Biochemist: What surface does this antibody Fv cover on its target, an NTF2 domain-containing protein from flowering plants? Here are the sequences.

Target: MEEQVETVGKAFVDHYYHLFDNDRPSLTSLYQPMSMLSFEGQRLEGTENICNKLNQLPFGQCHHAISTIDAQPSSFPGGIMVFVSGSLQLPGQDYPLRFSQMFHLIPAAEGNFFIQNDIFRLNYG

Starting binder: VH: EVQLQQSGPELVKPGASVKVSCKASGYTLTSNIIYWVKQSHGKSLEWIGYIIPVNGLRSYNQKFKGKATLTVDKSSSTAFMHLNSLTSEDSAVYYCARKIPGIFSYFEYWGQGTSVTVSS VL: DIVLTQSPASLAVSLGQRATISCKASQSLNLSMLFSMNWYQQKPGQPPKLLIYAATNRASAIPARFSGSGSGTDFTLNIHPVQEEDAATYYCQQSYDATKTFGGGTKLEIK

Structural biologist: Mostly helices, plus a short strand and nearby loops. All structures and binding effects here come from prediction, not laboratory measurement. Numbering is sequential along each chain; binder residues are marked heavy or light, and the rest are the target's.

Biochemist: The first trial combines heavy leucine 29 to isoleucine, heavy lysine 99 to alanine and light tyrosine 96 to asparagine. Heavy Leu29 has no steady contact, heavy Lys99 hydrogen-bonds to Ser29, and light Tyr96 engages Asp14, His15 and His18. Is binding impaired?

Structural biologist: Yes, predicted binding is severely impaired, so the starting design stays. No reliable pose emerges, and the blame cannot be assigned to one edit.

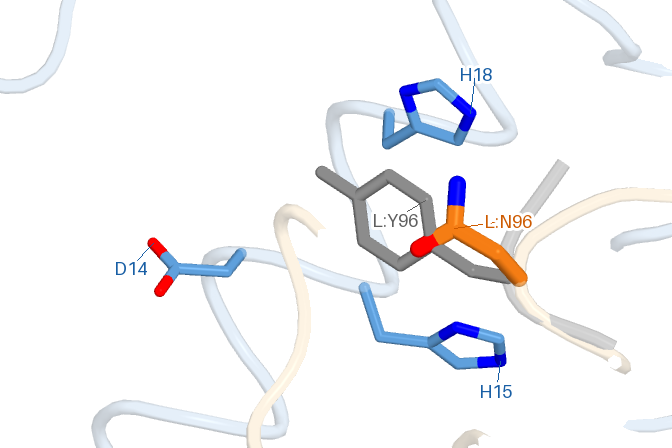
Light tyrosine 96 to asparagine near Asp14, His15 and His18, with the old side chain gray, the new orange and target residues blue. Dashes in these pictures mark polar contacts in a single prediction; the text counts only contacts that most of the models share.

Biochemist: Next is heavy valine 54 to phenylalanine, in CDR-H2, where valine rests against Glu48. Would a colleague be right to expect poorer binding?

Structural biologist: No, predicted binding is stronger, making this the best design so far. The ring touches Thr28, Glu48 and Cys51, probably covering surface that valine cannot reach.

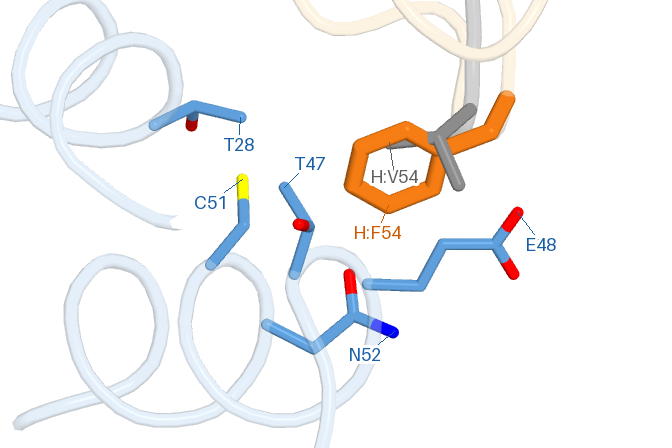
Heavy valine 54 to phenylalanine near Thr28, Glu48 and Cys51.

Biochemist: In CDR-H3, heavy Pro101 grazes Ser29 and Asn112, while heavy Ile103 contacts Phe12 and Phe113. Could proline 101 to glycine with isoleucine 103 to methionine boost binding?

Structural biologist: Yes, a boost is predicted, and both carry forward. Glycine's backbone hydrogen-bonds to Asn112. Methionine keeps the backbone bonds to Asn112 and Phe113 and extends the packing to Val8 and Ala11. A freer backbone or fuller hydrophobic contact could explain the gain.

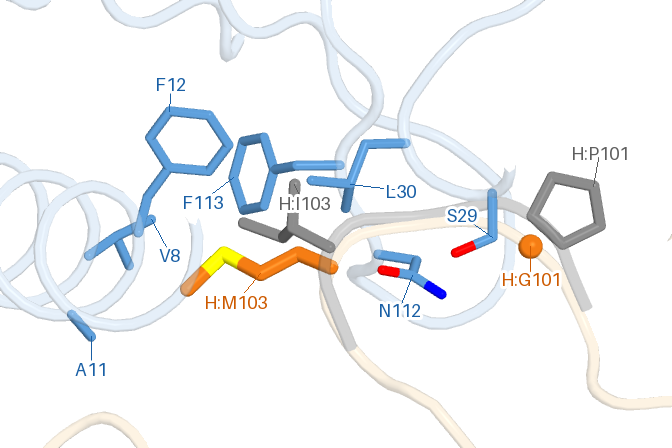
Heavy proline 101 to glycine and isoleucine 103 to methionine near Val8, Phe12, Asn112 and Phe113.

Biochemist: Any penalty from heavy isoleucine 52 to valine, where isoleucine lies against Pro25?

Structural biologist: None predicted, and no bonus, so isoleucine stays. Valine still reaches Pro25, suggesting the extra carbon adds little.

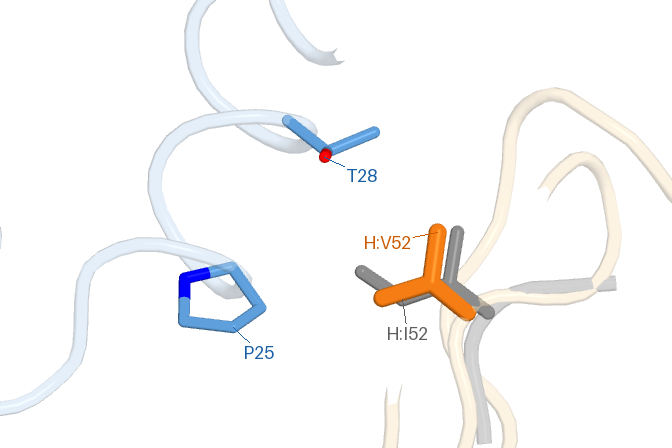
Heavy isoleucine 52 to valine near Pro25 and Thr28.

Biochemist: Light Ser32, in CDR-L1, hydrogen-bonds to Asp14 and touches His15. Is serine 32 to alanine enhancing, neutral or detrimental?

Structural biologist: Neutral in the prediction, and serine stays. Alanine touches both residues without the hydrogen bond, so the hydroxyl seems dispensable.

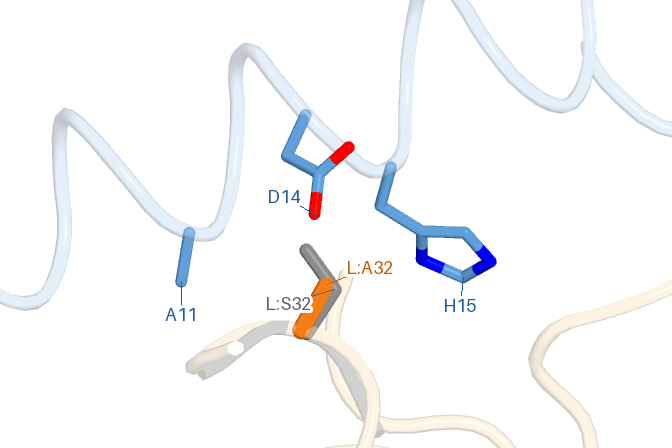
Light serine 32 to alanine near Asp14 and His15.

Biochemist: Does heavy phenylalanine 54 to methionine impair binding? The ring covers Thr28, Glu48 and Cys51.

Structural biologist: Yes, predicted binding weakens, so phenylalanine remains. Methionine keeps Glu48 and Cys51 but trades Thr28 for Thr47. A broad, rigid ring may suit this helical surface better than a flexible chain.

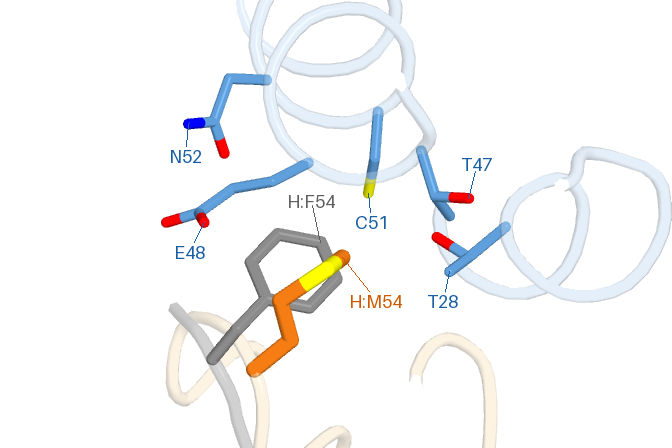
Heavy phenylalanine 54 to methionine near Thr28, Thr47, Glu48 and Cys51.

Biochemist: Light Tyr96, in CDR-L3, hydrogen-bonds to Asp14 and leans on His18. Does tyrosine 96 to glutamine bind more poorly than the best design so far?

Structural biologist: It is predicted to, and is dropped. Glutamine loses the Asp14 bond and only brushes His18, though neither loss is necessarily the cause.

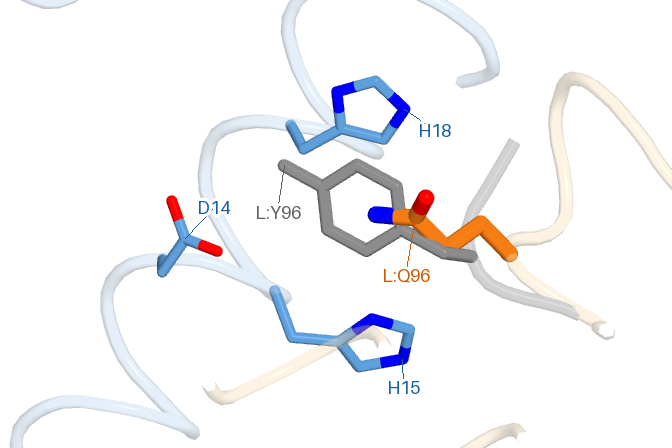
Light tyrosine 96 to glutamine near Asp14, His15 and His18.

Biochemist: Now heavy phenylalanine 104 to methionine, light asparagine 30 to glycine and light serine 60 to glycine. The old residues respectively contact Gly111 and Asn112, hydrogen-bond to Asp14, and graze Glu110. Could this boost binding?

Structural biologist: No, predicted binding stays level, and none is kept. Methionine preserves the ring's contacts, while neither glycine holds the target, so those light-chain contacts appear expendable here.

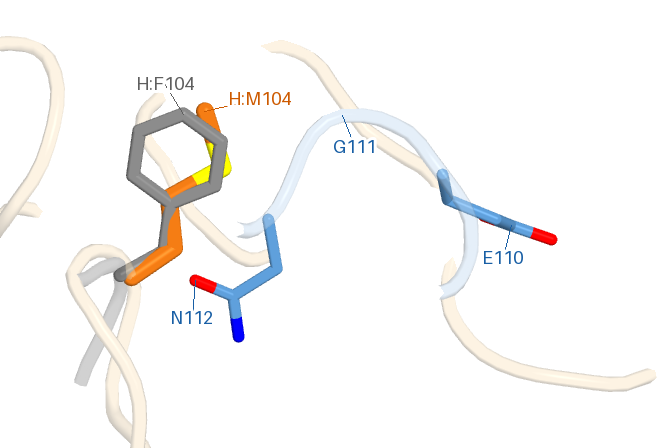
Heavy phenylalanine 104 to methionine near Glu110, Gly111 and Asn112.

Biochemist: Any penalty from heavy leucine 57 to isoleucine with light serine 32 to glycine? The leucine touches Pro25 and Asn55; the serine, Asp14 and His15.

Structural biologist: Neither penalty nor bonus is predicted, so both are left out. Isoleucine keeps the same partners, and glycine bonds to Asp14 through its backbone, perhaps standing in for the hydroxyl.

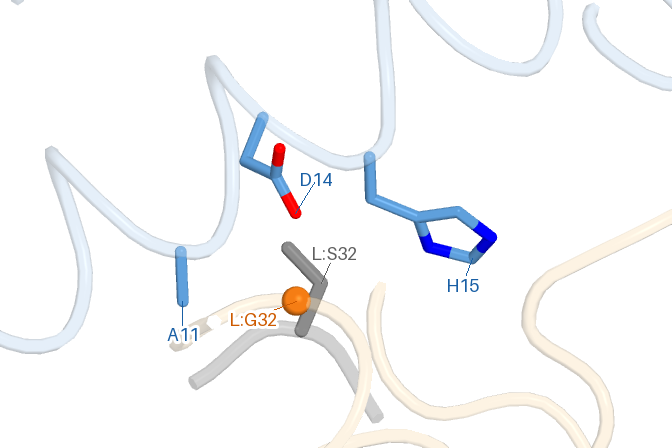
Light serine 32 to glycine near Ala11, Asp14 and His15.

Biochemist: How would you classify heavy proline 53 to leucine, heavy phenylalanine 104 to leucine and light aspartate 97 to asparagine together? The proline has no steady contact, the phenylalanine meets Gly111 and Asn112, and the aspartate skims His18.

Structural biologist: Enhancing, by prediction, and all three carry forward. Heavy Leu104 lies against Glu110 and Asn112, and heavy Tyr106 gains a hydrogen bond to Glu110. Heavy Leu53 makes no steady contact, and light Asn97 still skims His18. Heavy Ile33 takes over Thr28 from heavy Phe54. A better fit around Glu110 may help, but no edit is isolated.

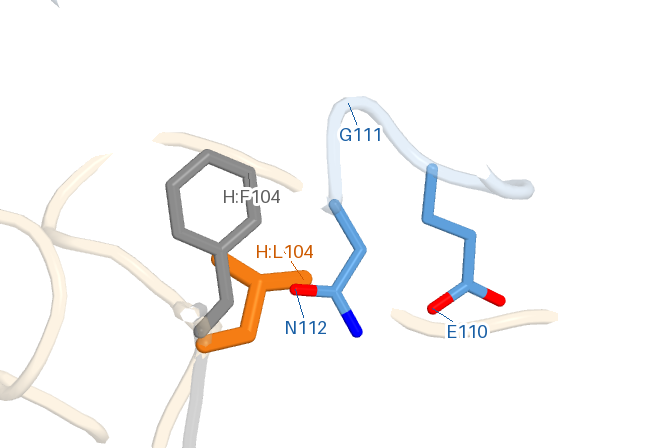
Heavy phenylalanine 104 to leucine near Glu110, Gly111 and Asn112.

Biochemist: Light Ser36 only just reaches His15. Does serine 36 to tyrosine impair binding?

Structural biologist: No, predicted binding is about unchanged, and serine stays. Tyrosine presses against His15 and hydrogen-bonds to it, but heavy Leu104 and heavy Tyr106 lose Glu110, possibly cancelling the gain.

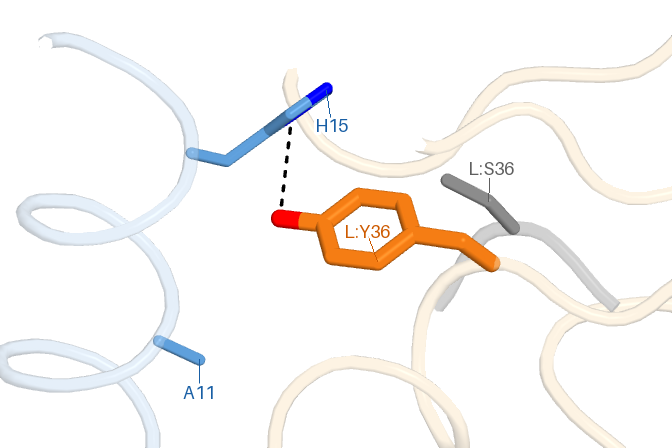
Light serine 36 to tyrosine near Ala11 and His15.

Biochemist: Heavy Met103 sits against Val8, Ala11, Phe12 and Phe113. Would my colleague be right to expect poorer binding from methionine 103 to arginine?

Structural biologist: Yes, predicted binding is far poorer, so methionine stays. Arginine keeps the backbone bonds and Phe113 and bonds to Gly111's backbone, but abandons Val8, Ala11 and Phe12. Contacts with Glu110 also go. This hydrophobic patch probably accommodates a charge poorly.

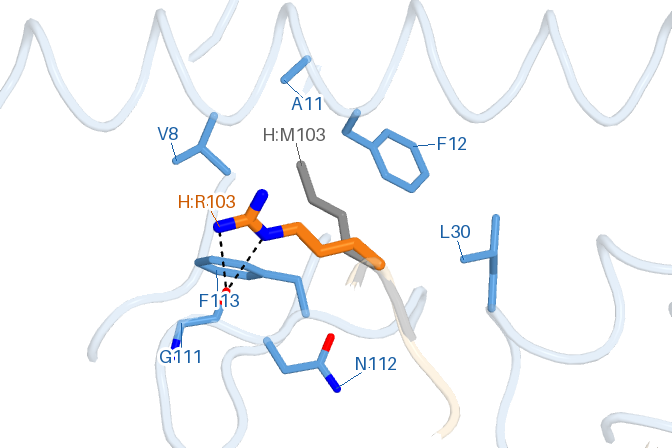
Heavy methionine 103 to arginine near Val8, Ala11, Phe12, Gly111 and Phe113.

Biochemist: Could heavy leucine 57 to isoleucine with light tyrosine 96 to leucine boost binding? The old residues contact Pro25 and Asn55, and Asp14 and His18, respectively.

Structural biologist: No, predicted binding holds level, and neither is adopted. Isoleucine keeps its partners, while light Leu96 merely brushes His15 and His18. The contacts don't explain why this passes when glutamine does not.

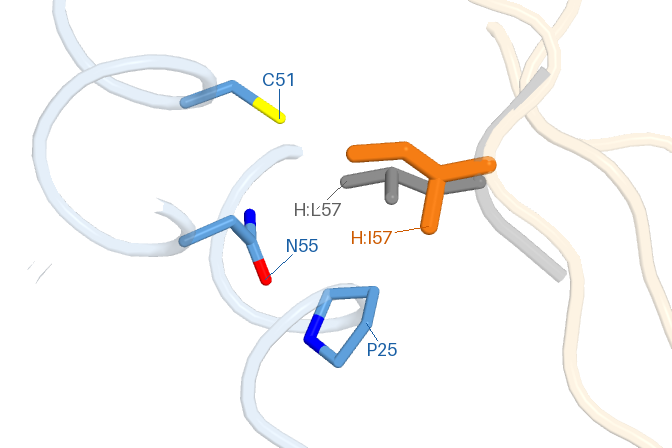
Heavy leucine 57 to isoleucine near Pro25, Cys51 and Asn55.

Biochemist: Any penalty from heavy leucine 29 to serine, heavy lysine 99 to glutamate and light serine 36 to tyrosine? The leucine has no steady contact, the lysine now barely meets Ser29, and the serine grazes His15.

Structural biologist: None predicted, nor a bonus, so the best design so far stands. Heavy Ser29 skims Gln32 and Phe114, heavy Glu99 remains marginal, and light Tyr36 again bonds to His15. The tolerated charge reversal suggests the lysine contributes little here.

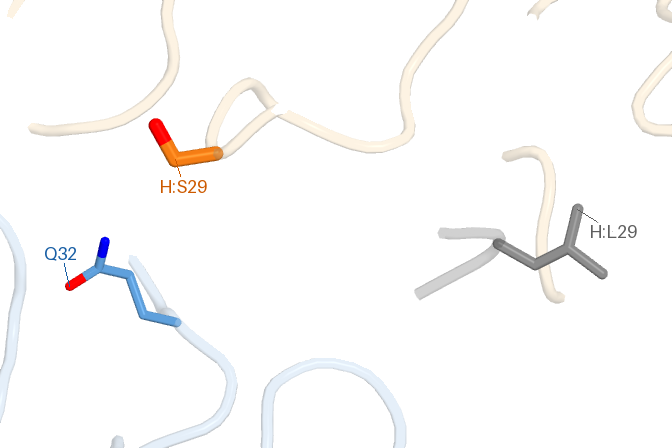
Heavy leucine 29 to serine near Gln32, with the old binder laid onto the new pose.

Biochemist: Classify heavy tyrosine 50 to methionine with light tyrosine 96 to lysine. The heavy tyrosine bonds to Asp23 and touches Pro25; the light one engages Asp14 and His18.

Structural biologist: Predicted neutral, and both tyrosines stay. Methionine keeps only Pro25, and lysine's backbone bonds to His15. Neighbours may compensate: heavy Ser59 bonds to Asp23, and light Asn97 settles against His18.

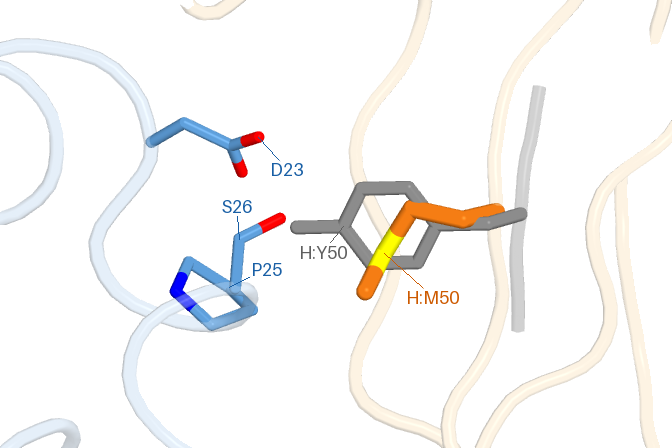
Heavy tyrosine 50 to methionine near Asp23, Pro25 and Ser26.

Biochemist: Which design is best overall?

Structural biologist: The one carrying heavy Leu53, Phe54, Gly101, Met103 and Leu104 with light Asn97. Its modelled interface is confident, and it is predicted to bind far better than the start.

Final binder: VH: EVQLQQSGPELVKPGASVKVSCKASGYTLTSNIIYWVKQSHGKSLEWIGYIILFNGLRSYNQKFKGKATLTVDKSSSTAFMHLNSLTSEDSAVYYCARKIGGMLSYFEYWGQGTSVTVSS VL: DIVLTQSPASLAVSLGQRATISCKASQSLNLSMLFSMNWYQQKPGQPPKLLIYAATNRASAIPARFSGSGSGTDFTLNIHPVQEEDAATYYCQQSYNATKTFGGGTKLEIK

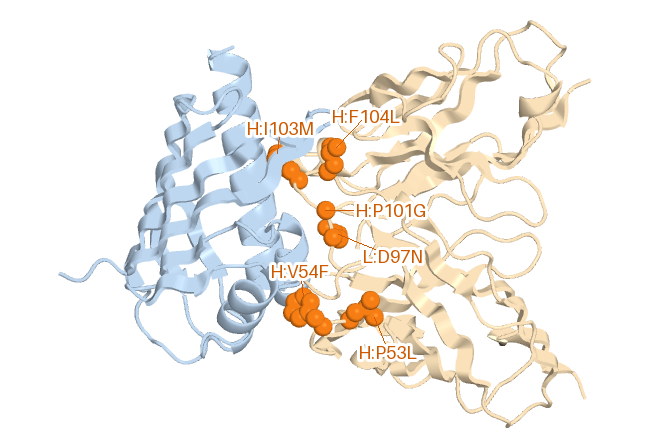
The final complex, target pale blue and binder pale orange, with side chains that differ from the start as orange spheres.

Biochemist: So what does this target want from a binder?

Structural biologist: The predictions favor a CDR-H3 whose backbone bonds to Ser29, Asn112 and Phe113, with a hydrophobic side chain such as methionine at heavy 103 against Val8, Ala11 and Phe12. They favor an aromatic ring at heavy 54, over Glu48 and Cys51. Glycine at heavy 101 and leucine at heavy 104 accompany gains, though only alongside other edits.

Heavy 52 and 57 accept similar aliphatic residues beside Pro25, and light 32 accepts several small ones. Tyrosine suits light 96, although leucine and lysine pass in combinations. The predictions argue against arginine at heavy 103, valine or methionine at heavy 54, glutamine at light 96, and the first trial's combination.